The target is the phosphate regulon transcriptional regulatory protein PhoB (SphR) from Actinomycetes, possibly one domain of it.

Target sequence: MPAVRRLQLGSLTIDTGRLTVEIDDEEVHLTPTELRILMLLTEEPGNVYSREKMAYTVWGYQWAGDSRVVDVHIQRLRKKIGSTRIETVRGFGYRFAG

Starting binder, 90 residues: MSRLERRFRGILRRVKRGMDSPEDAADRVITELMRIGKDLSPKQRKEYKKLVRKFVKRVLKLFEKRGEGEALKFLEEDIRLFLRGFNKLQ

Computed backbone of the complex, before any changes:
Amino acid sequence: MPAVRRLQLGSLTIDTGRLTVEIDDEEVHLTPTELRILMLLTEEPGNVYSREKMAYTVWGYQWAGDSRVVDVHIQRLRKKIGSTRIETVRGFGYRFAG
Amino acid sequence: MSRLERRFRGILRRVKRGMDSPEDAADRVITELMRIGKDLSPKQRKEYKKLVRKFVKRVLKLFEKRGEGEALKFLEEDIRLFLRGFNKLQ
């Protein structure tokens, strides 16, 4: 994972070294949690990640809230990078679709 | 002043100094809330989850409806309401 600094997924670019995200070469500001979620979803594009897996990745195994708080961050992320890039797989979680 | 309250005031102070955006401050607060509560009893944790859920919903509405200037003011109010409920929980 650390060996890949720039991930290019169509018009979306993620620079894991600088922690920046660009769409068509224009930087898009993501909060730390939004970026962590996007990085998880793009580790294996198309893979479905449960809300619990995302919560564990962002907040660790000691998180005390409701994993549905992830939905709030997904909603905000979708507004920033395009609603079609992240798919809801009802009953299972979320995946990166492009 | 409690340790949690002091931490949140520090987060808000960074926004007032232009170091962080209100959106990033809200993210940091939510992250802190999701990591707190490991020492709560099962009953307290159930109530804590409700407090956190309400806070997160209010914050989301805040950024959907208001500009960043007003967002800081209302985030401060939402934090105060959360802390009131949290203190009653303990």

Every structure described here is a computed model, and every effect on binding is a computed estimate that no experiment has tested.

The first design carries E23R/I36M, both on the binder's second helix. In the starting model, Glu23 lies against the target's Thr31 and Arg76 and forms salt bridges with Arg76 and Lys80, although the target's Glu34, also negative, is close by. Ile36 only grazes the target's Ala64. The pair is predicted to destabilize the complex strongly, so the starting binder remains the best design so far. The model no longer places the partners with confidence, so no new contacts can be read. A likely reason is charge: an arginine at 23 would face Arg76 and Lys80 with repulsion instead of attraction. The share due to I36M is unknown.

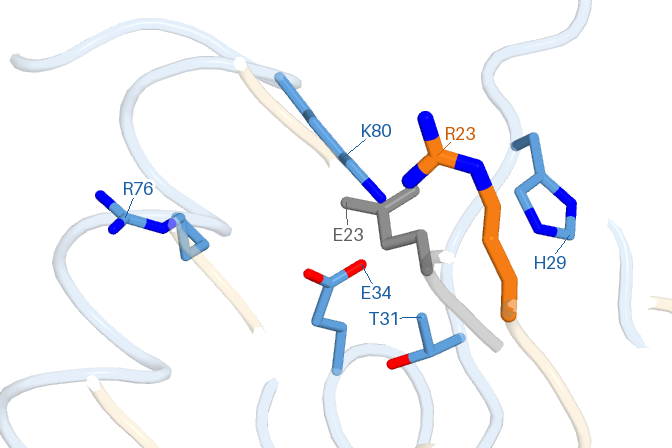
E23R, with the old side chain in gray, the new one in orange and the target's His29, Thr31, Glu34, Arg76 and Lys80 in blue. Here and below, any dashes link polar atoms that lie close in one sampled model; some don't hold up in repeat predictions, and the text doesn't count them.

Next, D24E/K38Y/K49T is tried on the starting binder. Asp24 hydrogen-bonds to the target's His29, Lys38 packs against Gln62, and Lys49, on the third helix, packs against Gly65. Together the changes are computed to be unfavorable, and none is kept. Glu24 still bonds to His29 and Tyr38 still covers Gln62, while Thr49 now rests on Asp66. Elsewhere, the binder's Thr31 loses its hydrogen bond to the target's Thr33, and Phe63 leaves Arg76. One plausible factor is that threonine, short and uncharged, is a poor substitute for lysine beside the acidic Asp66.

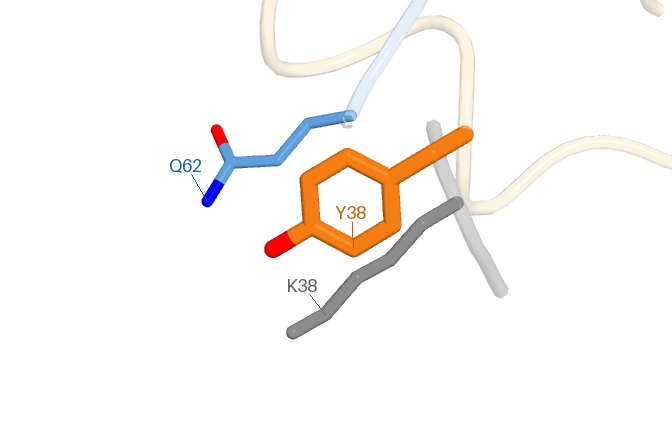
K38Y, drawn with the target's Gln62.

D24W is a single change, so its effect can be read directly. It replaces the acid that hydrogen-bonds to His29 with a large aromatic side chain. By the score, the result is level with the best design so far, and the change is not carried forward. Trp24 packs on the target's Pro32 instead of bonding to His29. Nearby, Asp27 gains a hydrogen bond to Thr31 but loses the one to the backbone of Thr33. The likely reading is an even trade, with nonpolar contact making up for lost polar contact.

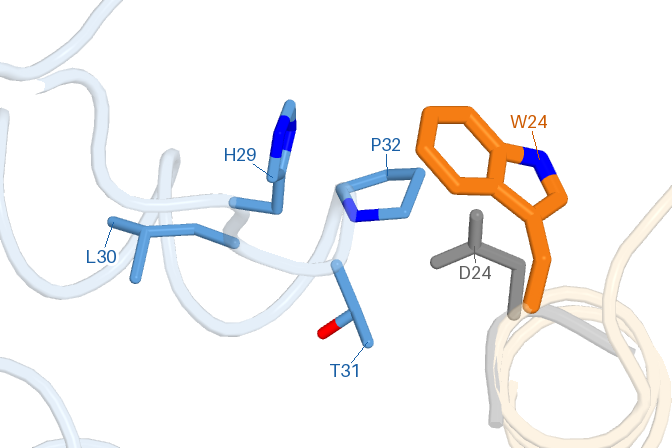
D24W, drawn with the target's His29, Leu30, Thr31 and Pro32.

R53H/F63V alters two positions on the third helix, again starting from the original binder. Arg53 sits near the target's Arg68, which has the same charge, and Phe63 packs on Arg76. This design is superior by the score, and both changes are carried forward. His53 makes only slight contact with Val69, and Val63 has no lasting contact at all. The gains lie around them: Lys49 packs on Asp66, the backbone of Leu60 hydrogen-bonds to Arg76, and Glu64 forms a salt bridge with Arg76. Less repulsion near Arg68 may contribute, but the two changes cannot be separated.

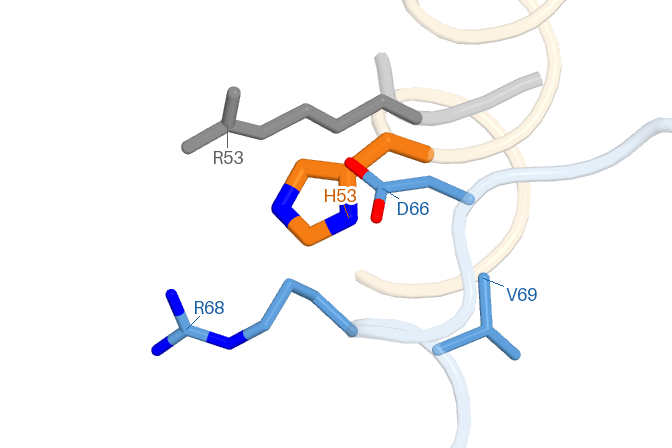
R53H, drawn with the target's Asp66, Arg68 and Val69.

On that improved binder comes G37E/L60I/E64Y. Gly37 brushes Ala64, Leu60 packs on Arg76 and bonds to it through its backbone, and Glu64 holds its salt bridge with the same arginine. The combination is computed to be highly unfavorable and is dropped. The model gives no trustworthy placement, so the fate of these contacts is unknown. Tyrosine carries no negative charge to pair with Arg76, which may be part of the loss, though three changes arrive together.

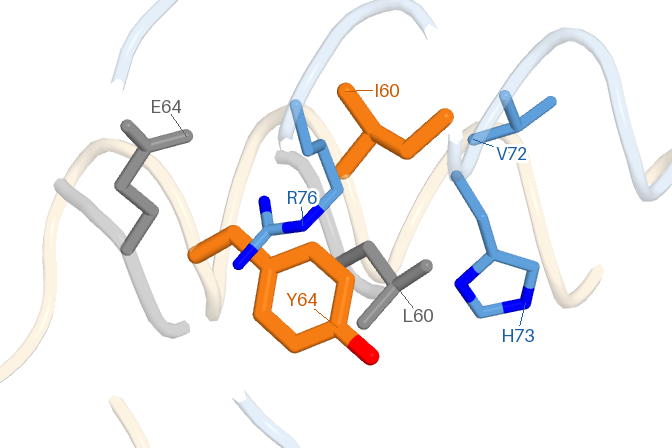
E64Y and L60I, laid onto the earlier design's pose, with the target's Val72, His73 and Arg76.

I30R/R35K/Y48M is tested on the same R53H/F63V binder. Ile30 lightly touches Val69 and His73. Arg35 hydrogen-bonds to the backbone of Val58 and packs on Trp59, and Tyr48 skims Ala64. The triple change is predicted to destabilize the complex by a wide margin, and the best design so far stands. Here too the modelled arrangement is too uncertain to read. Placing a charged arginine at 30, next to the nonpolar Val69, is a reasonable suspect, but nothing isolates it from the other two changes.

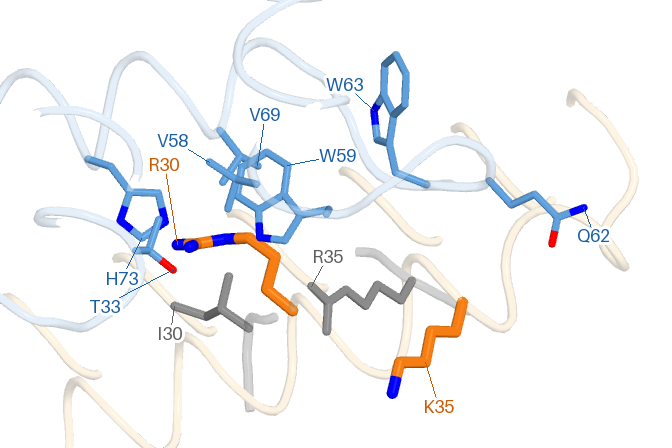
R35K and I30R, laid onto the earlier design's pose, with the target's Thr33, Val58, Trp59, Gln62, Trp63, Val69 and His73.

D24E/K49R/L60V looks conservative: acid for acid, base for base, nonpolar for nonpolar. Asp24 bonds to His29, Lys49 packs on Gly65 and Asp66, and Leu60 covers Arg76 while its backbone hydrogen-bonds there. Even so, the design is far inferior by the score, and nothing is carried forward. No reliable contacts emerge from the model. Valine is smaller than leucine and might cover Arg76 less well, but the contacts cannot show which change matters most.

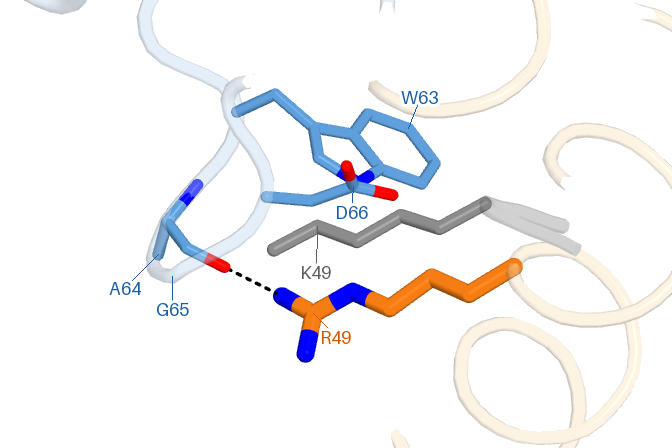
K49R, drawn with the target's Trp63, Ala64, Gly65 and Asp66.

R35I/R45F replaces two arginines with nonpolar residues. Arg35 bonds to the backbone of Val58 and lies on Trp59, whereas Arg45 scarcely meets Ala64. The pair is computed to be unfavorable, and the best design so far keeps both arginines. Phe45 does pack on the target's Trp63, and the binder's Val52 joins it there, but Ile35 settles on nothing. Isoleucine cannot form a side-chain hydrogen bond, so the added aromatic contact may not repay what is lost at 35.

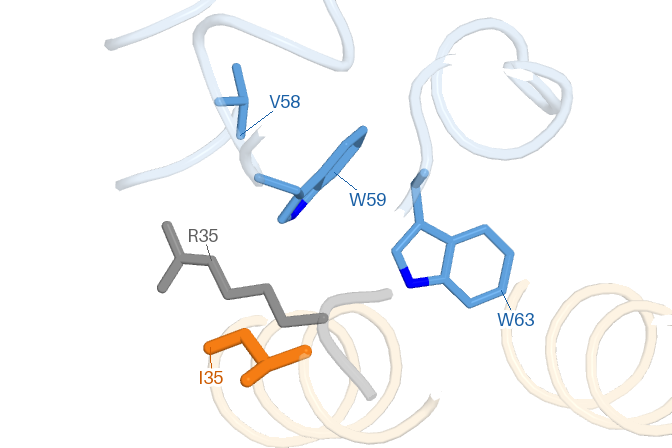
R35I, drawn with the target's Val58, Trp59 and Trp63.

L60F stands alone, still on the R53H/F63V binder. Leu60 packs on Arg76 and its backbone hydrogen-bonds to that residue. The change is predicted to stabilize the complex, and Phe60 joins the best design so far. The phenylalanine now packs on Val72, His73 and Arg76 together, while the backbone bond is no longer seen. Because nothing else changes, the gain belongs to this substitution. Its likely source is size: the larger aromatic ring reaches more of the target's surface.

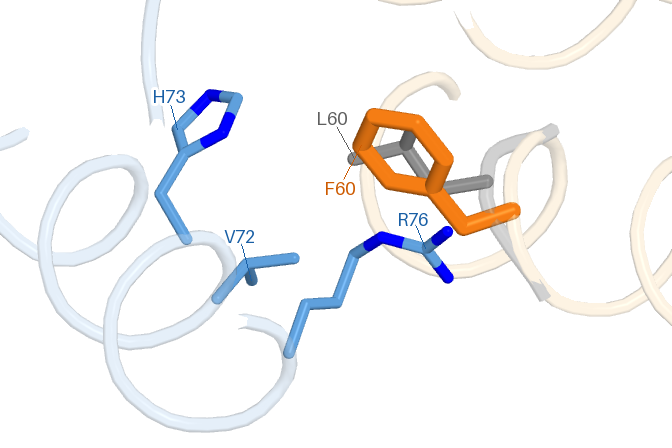
L60F, drawn with the target's Val72, His73 and Arg76.

With Phe60 in place, D24N/K38V is tried. Asp24 bonds to His29, and Lys38 makes slight contact with Tyr61. The score barely separates this design from its parent, and neither change is kept. Asn24 preserves the bond to His29, and Val38 finds no stable partner. Around them, Tyr48 gains packing on Ala64, while Lys49 gives up Trp63 and His53 gives up Arg68. Asparagine is polar but uncharged, which suggests that the bond to His29 does not depend on a full negative charge.

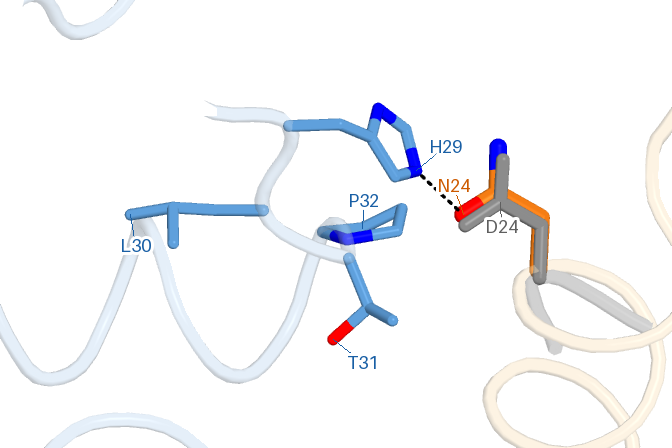
D24N, drawn with the target's His29, Leu30, Thr31 and Pro32.

D24P/R35K/F60L also starts from the Phe60 binder. Asp24 bonds to His29, Arg35 lightly touches Val58 and Trp59, and Phe60 packs on Val72, His73 and Arg76. The outcome is computed to be severely unfavorable, and all three changes are discarded. The model offers no dependable pose. Proline tends to disrupt a helix, and position 24 lies in one, so D24P is a credible contributor. F60L also undoes the substitution that helped on its own.

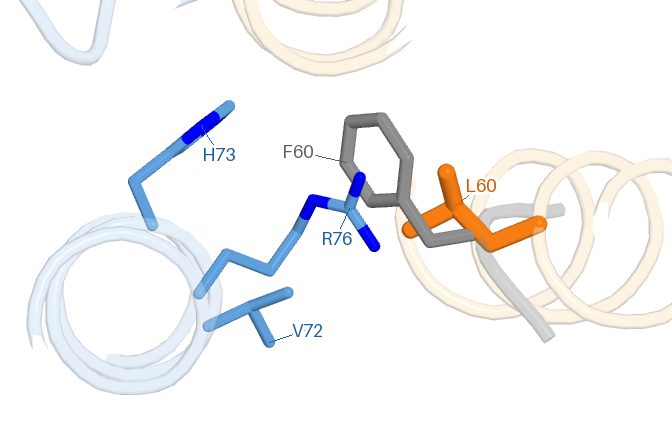
F60L, laid onto the earlier design's pose, with the target's Val72, His73 and Arg76.

D24N/H53L/F60R follows on the same parent. Asp24 again bonds to His29, His53 hydrogen-bonds to Asp66 and packs on Arg68, and Phe60 covers Val72, His73 and Arg76. This design is inferior by the score, and the parent remains the best design so far. Asn24 keeps its bond. Leu53 packs on Arg68 and Val69 but loses the bond to Asp66, and Arg60 reaches Val72 and Arg76 but not His73. Like charges at 60 and Arg76 probably repel, and losing a polar partner for Asp66 may add to the cost.

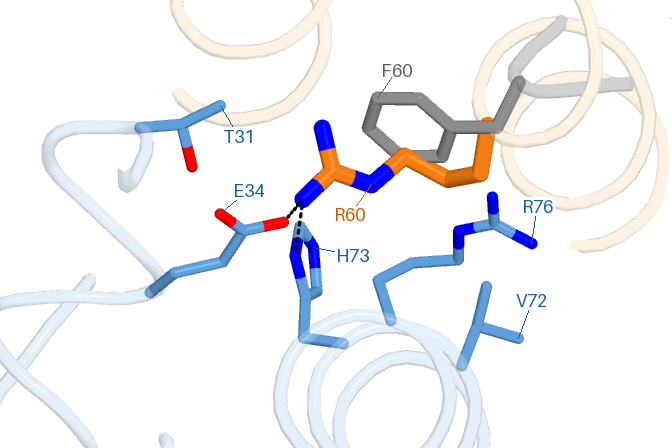
F60R, drawn with the target's Thr31, Glu34, Val72, His73 and Arg76.

G37L/K43S/E64D touches three quite different sites. Gly37 barely reaches Trp63, Lys43 has no stable target contact, and Glu64 forms a salt bridge with Arg76. The combination is computed to be favorable, and all three changes are carried forward. Leu37 now packs on Trp63, Ser43 still touches nothing, and Asp64 retains the salt bridge. Arg45 also packs on Trp63, and Lys49 pairs with Asp66, though Glu23 no longer packs on Arg76. A nonpolar side chain where glycine had none plausibly helps beside the tryptophan, but its share is not isolated.

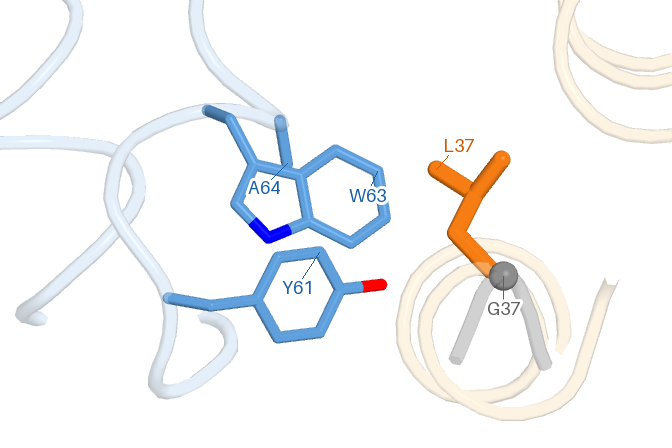
G37L, drawn with the target's Tyr61, Trp63 and Ala64.

D27V is another single change, made on this newest best design. Asp27 packs on Thr31 and Thr33, and its side chain hydrogen-bonds to both the backbone and the side chain of Thr33. The substitution is predicted to destabilize the complex greatly, so Asp27 stays. No confident arrangement remains to inspect. Valine is close in size to aspartate but cannot hydrogen-bond through its side chain, so the lost polar contacts with Thr33 are the likely cause.

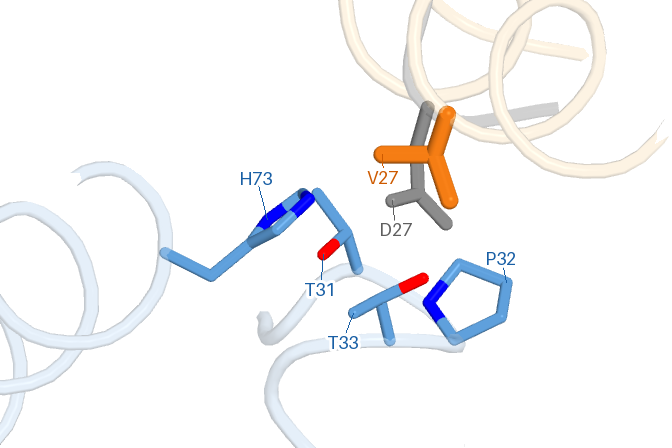
D27V, laid onto the earlier design's pose, with the target's Thr31, Pro32, Thr33 and His73.

R28L/R35M/Y48H is applied to the same parent. Arg28 and Tyr48 have no lasting target contact, and Arg35 sits near the target's Arg36, a like charge. The design is inferior by the score, and none of the changes is adopted. Met35 packs on Trp59, Arg45 gains contact with Tyr61, and Leu28 and His48 remain without partners. These contacts look helpful if anything, so they do not explain the decline.

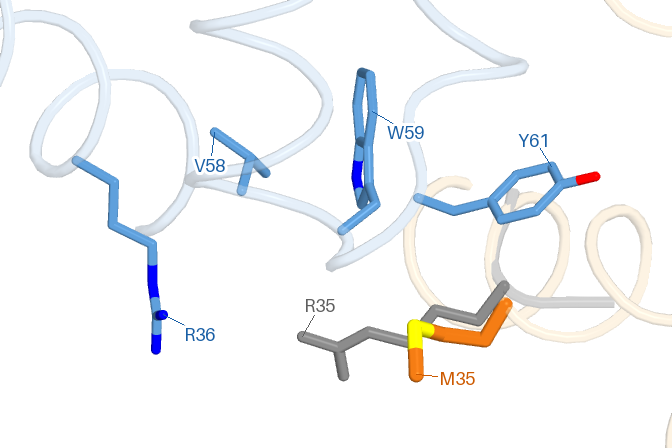
R35M, drawn with the target's Arg36, Val58, Trp59 and Tyr61.

D24L/D27L/F60Y replaces two acids and adds a hydroxyl group to the ring at 60. Asp24 bonds to His29, Asp27 makes its packing and hydrogen-bond contacts with Thr31 and Thr33, and Phe60 covers Val72, His73 and Arg76. The set is computed to be very unfavorable, and the parent is retained. Its pose cannot be trusted. Leucine at 27 cannot supply the lost hydrogen bonds, which agrees with the result for D27V, but the effect of F60Y stays hidden.

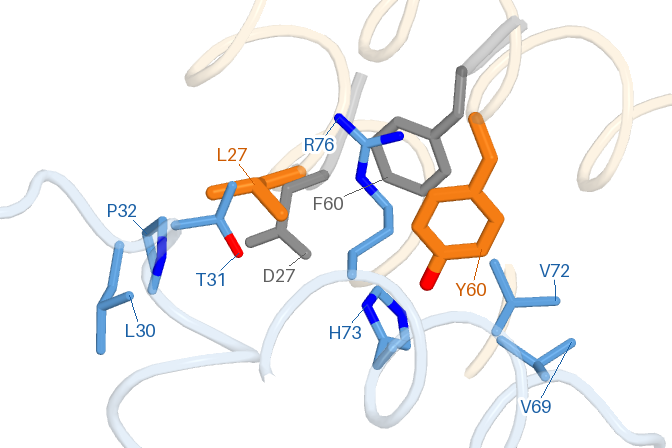
F60Y and D27L, laid onto the earlier design's pose, with the target's Leu30, Thr31, Pro32, Val69, Val72, His73 and Arg76.

The overall best is therefore the binder carrying R53H/F63V, L60F and G37L/K43S/E64D, which is computed to be far superior to the starting one.

Best binder sequence: MSRLERRFRGILRRVKRGMDSPEDAADRVITELMRILKDLSPSQRKEYKKLVHKFVKRVFKLVDKRGEGEALKFLEEDIRLFLRGFNKLQ

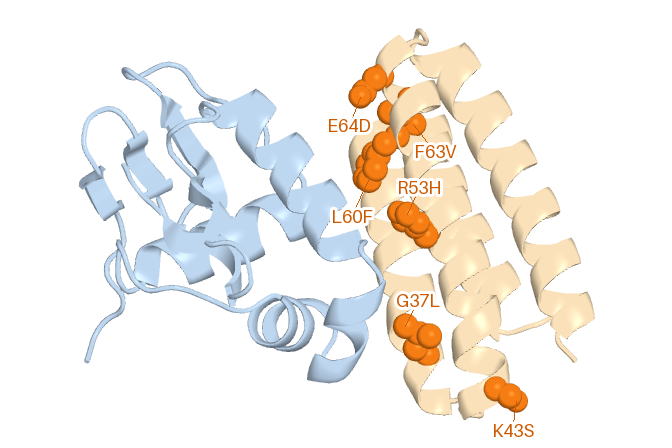
The whole final complex, with the target in pale blue, the binder in pale orange and the side chains that differ from the start as orange spheres.

What do the predictions favor against this target? The clearest demand is an aspartate at binder position 27, where a hydrogen-bonding side chain meets Thr31 and Thr33; valine alone is very costly. Position 60 favors phenylalanine over leucine, spread across Val72, His73 and Arg76. Arginine and tyrosine there appear only in poorer combinations, so their separate costs are unknown.

Around the target's Arg76 and Lys80, acids at 23 and 64 suit the positive charge, and either glutamate or aspartate can make the salt bridge at 64. Near Trp63, leucine at 37 looks promising, though it was tested only in company. Lysine at 49 can pair with Asp66, and both of its replacements came in losing groups. Arginine at 35 is also best left alone: lysine, isoleucine and methionine all accompanied losses, for reasons the contacts do not settle. Histidine at 53 arrived with a gain and leucine with a loss, neither in isolation.

Position 24 is more forgiving. Tryptophan alone is neutral, and asparagine keeps the bond to His29, but proline is a poor risk within the helix. The main things to avoid are removing the hydrogen-bonding side chain at 27, placing positive charge opposite Arg76, and giving up the broad aromatic contact at 60.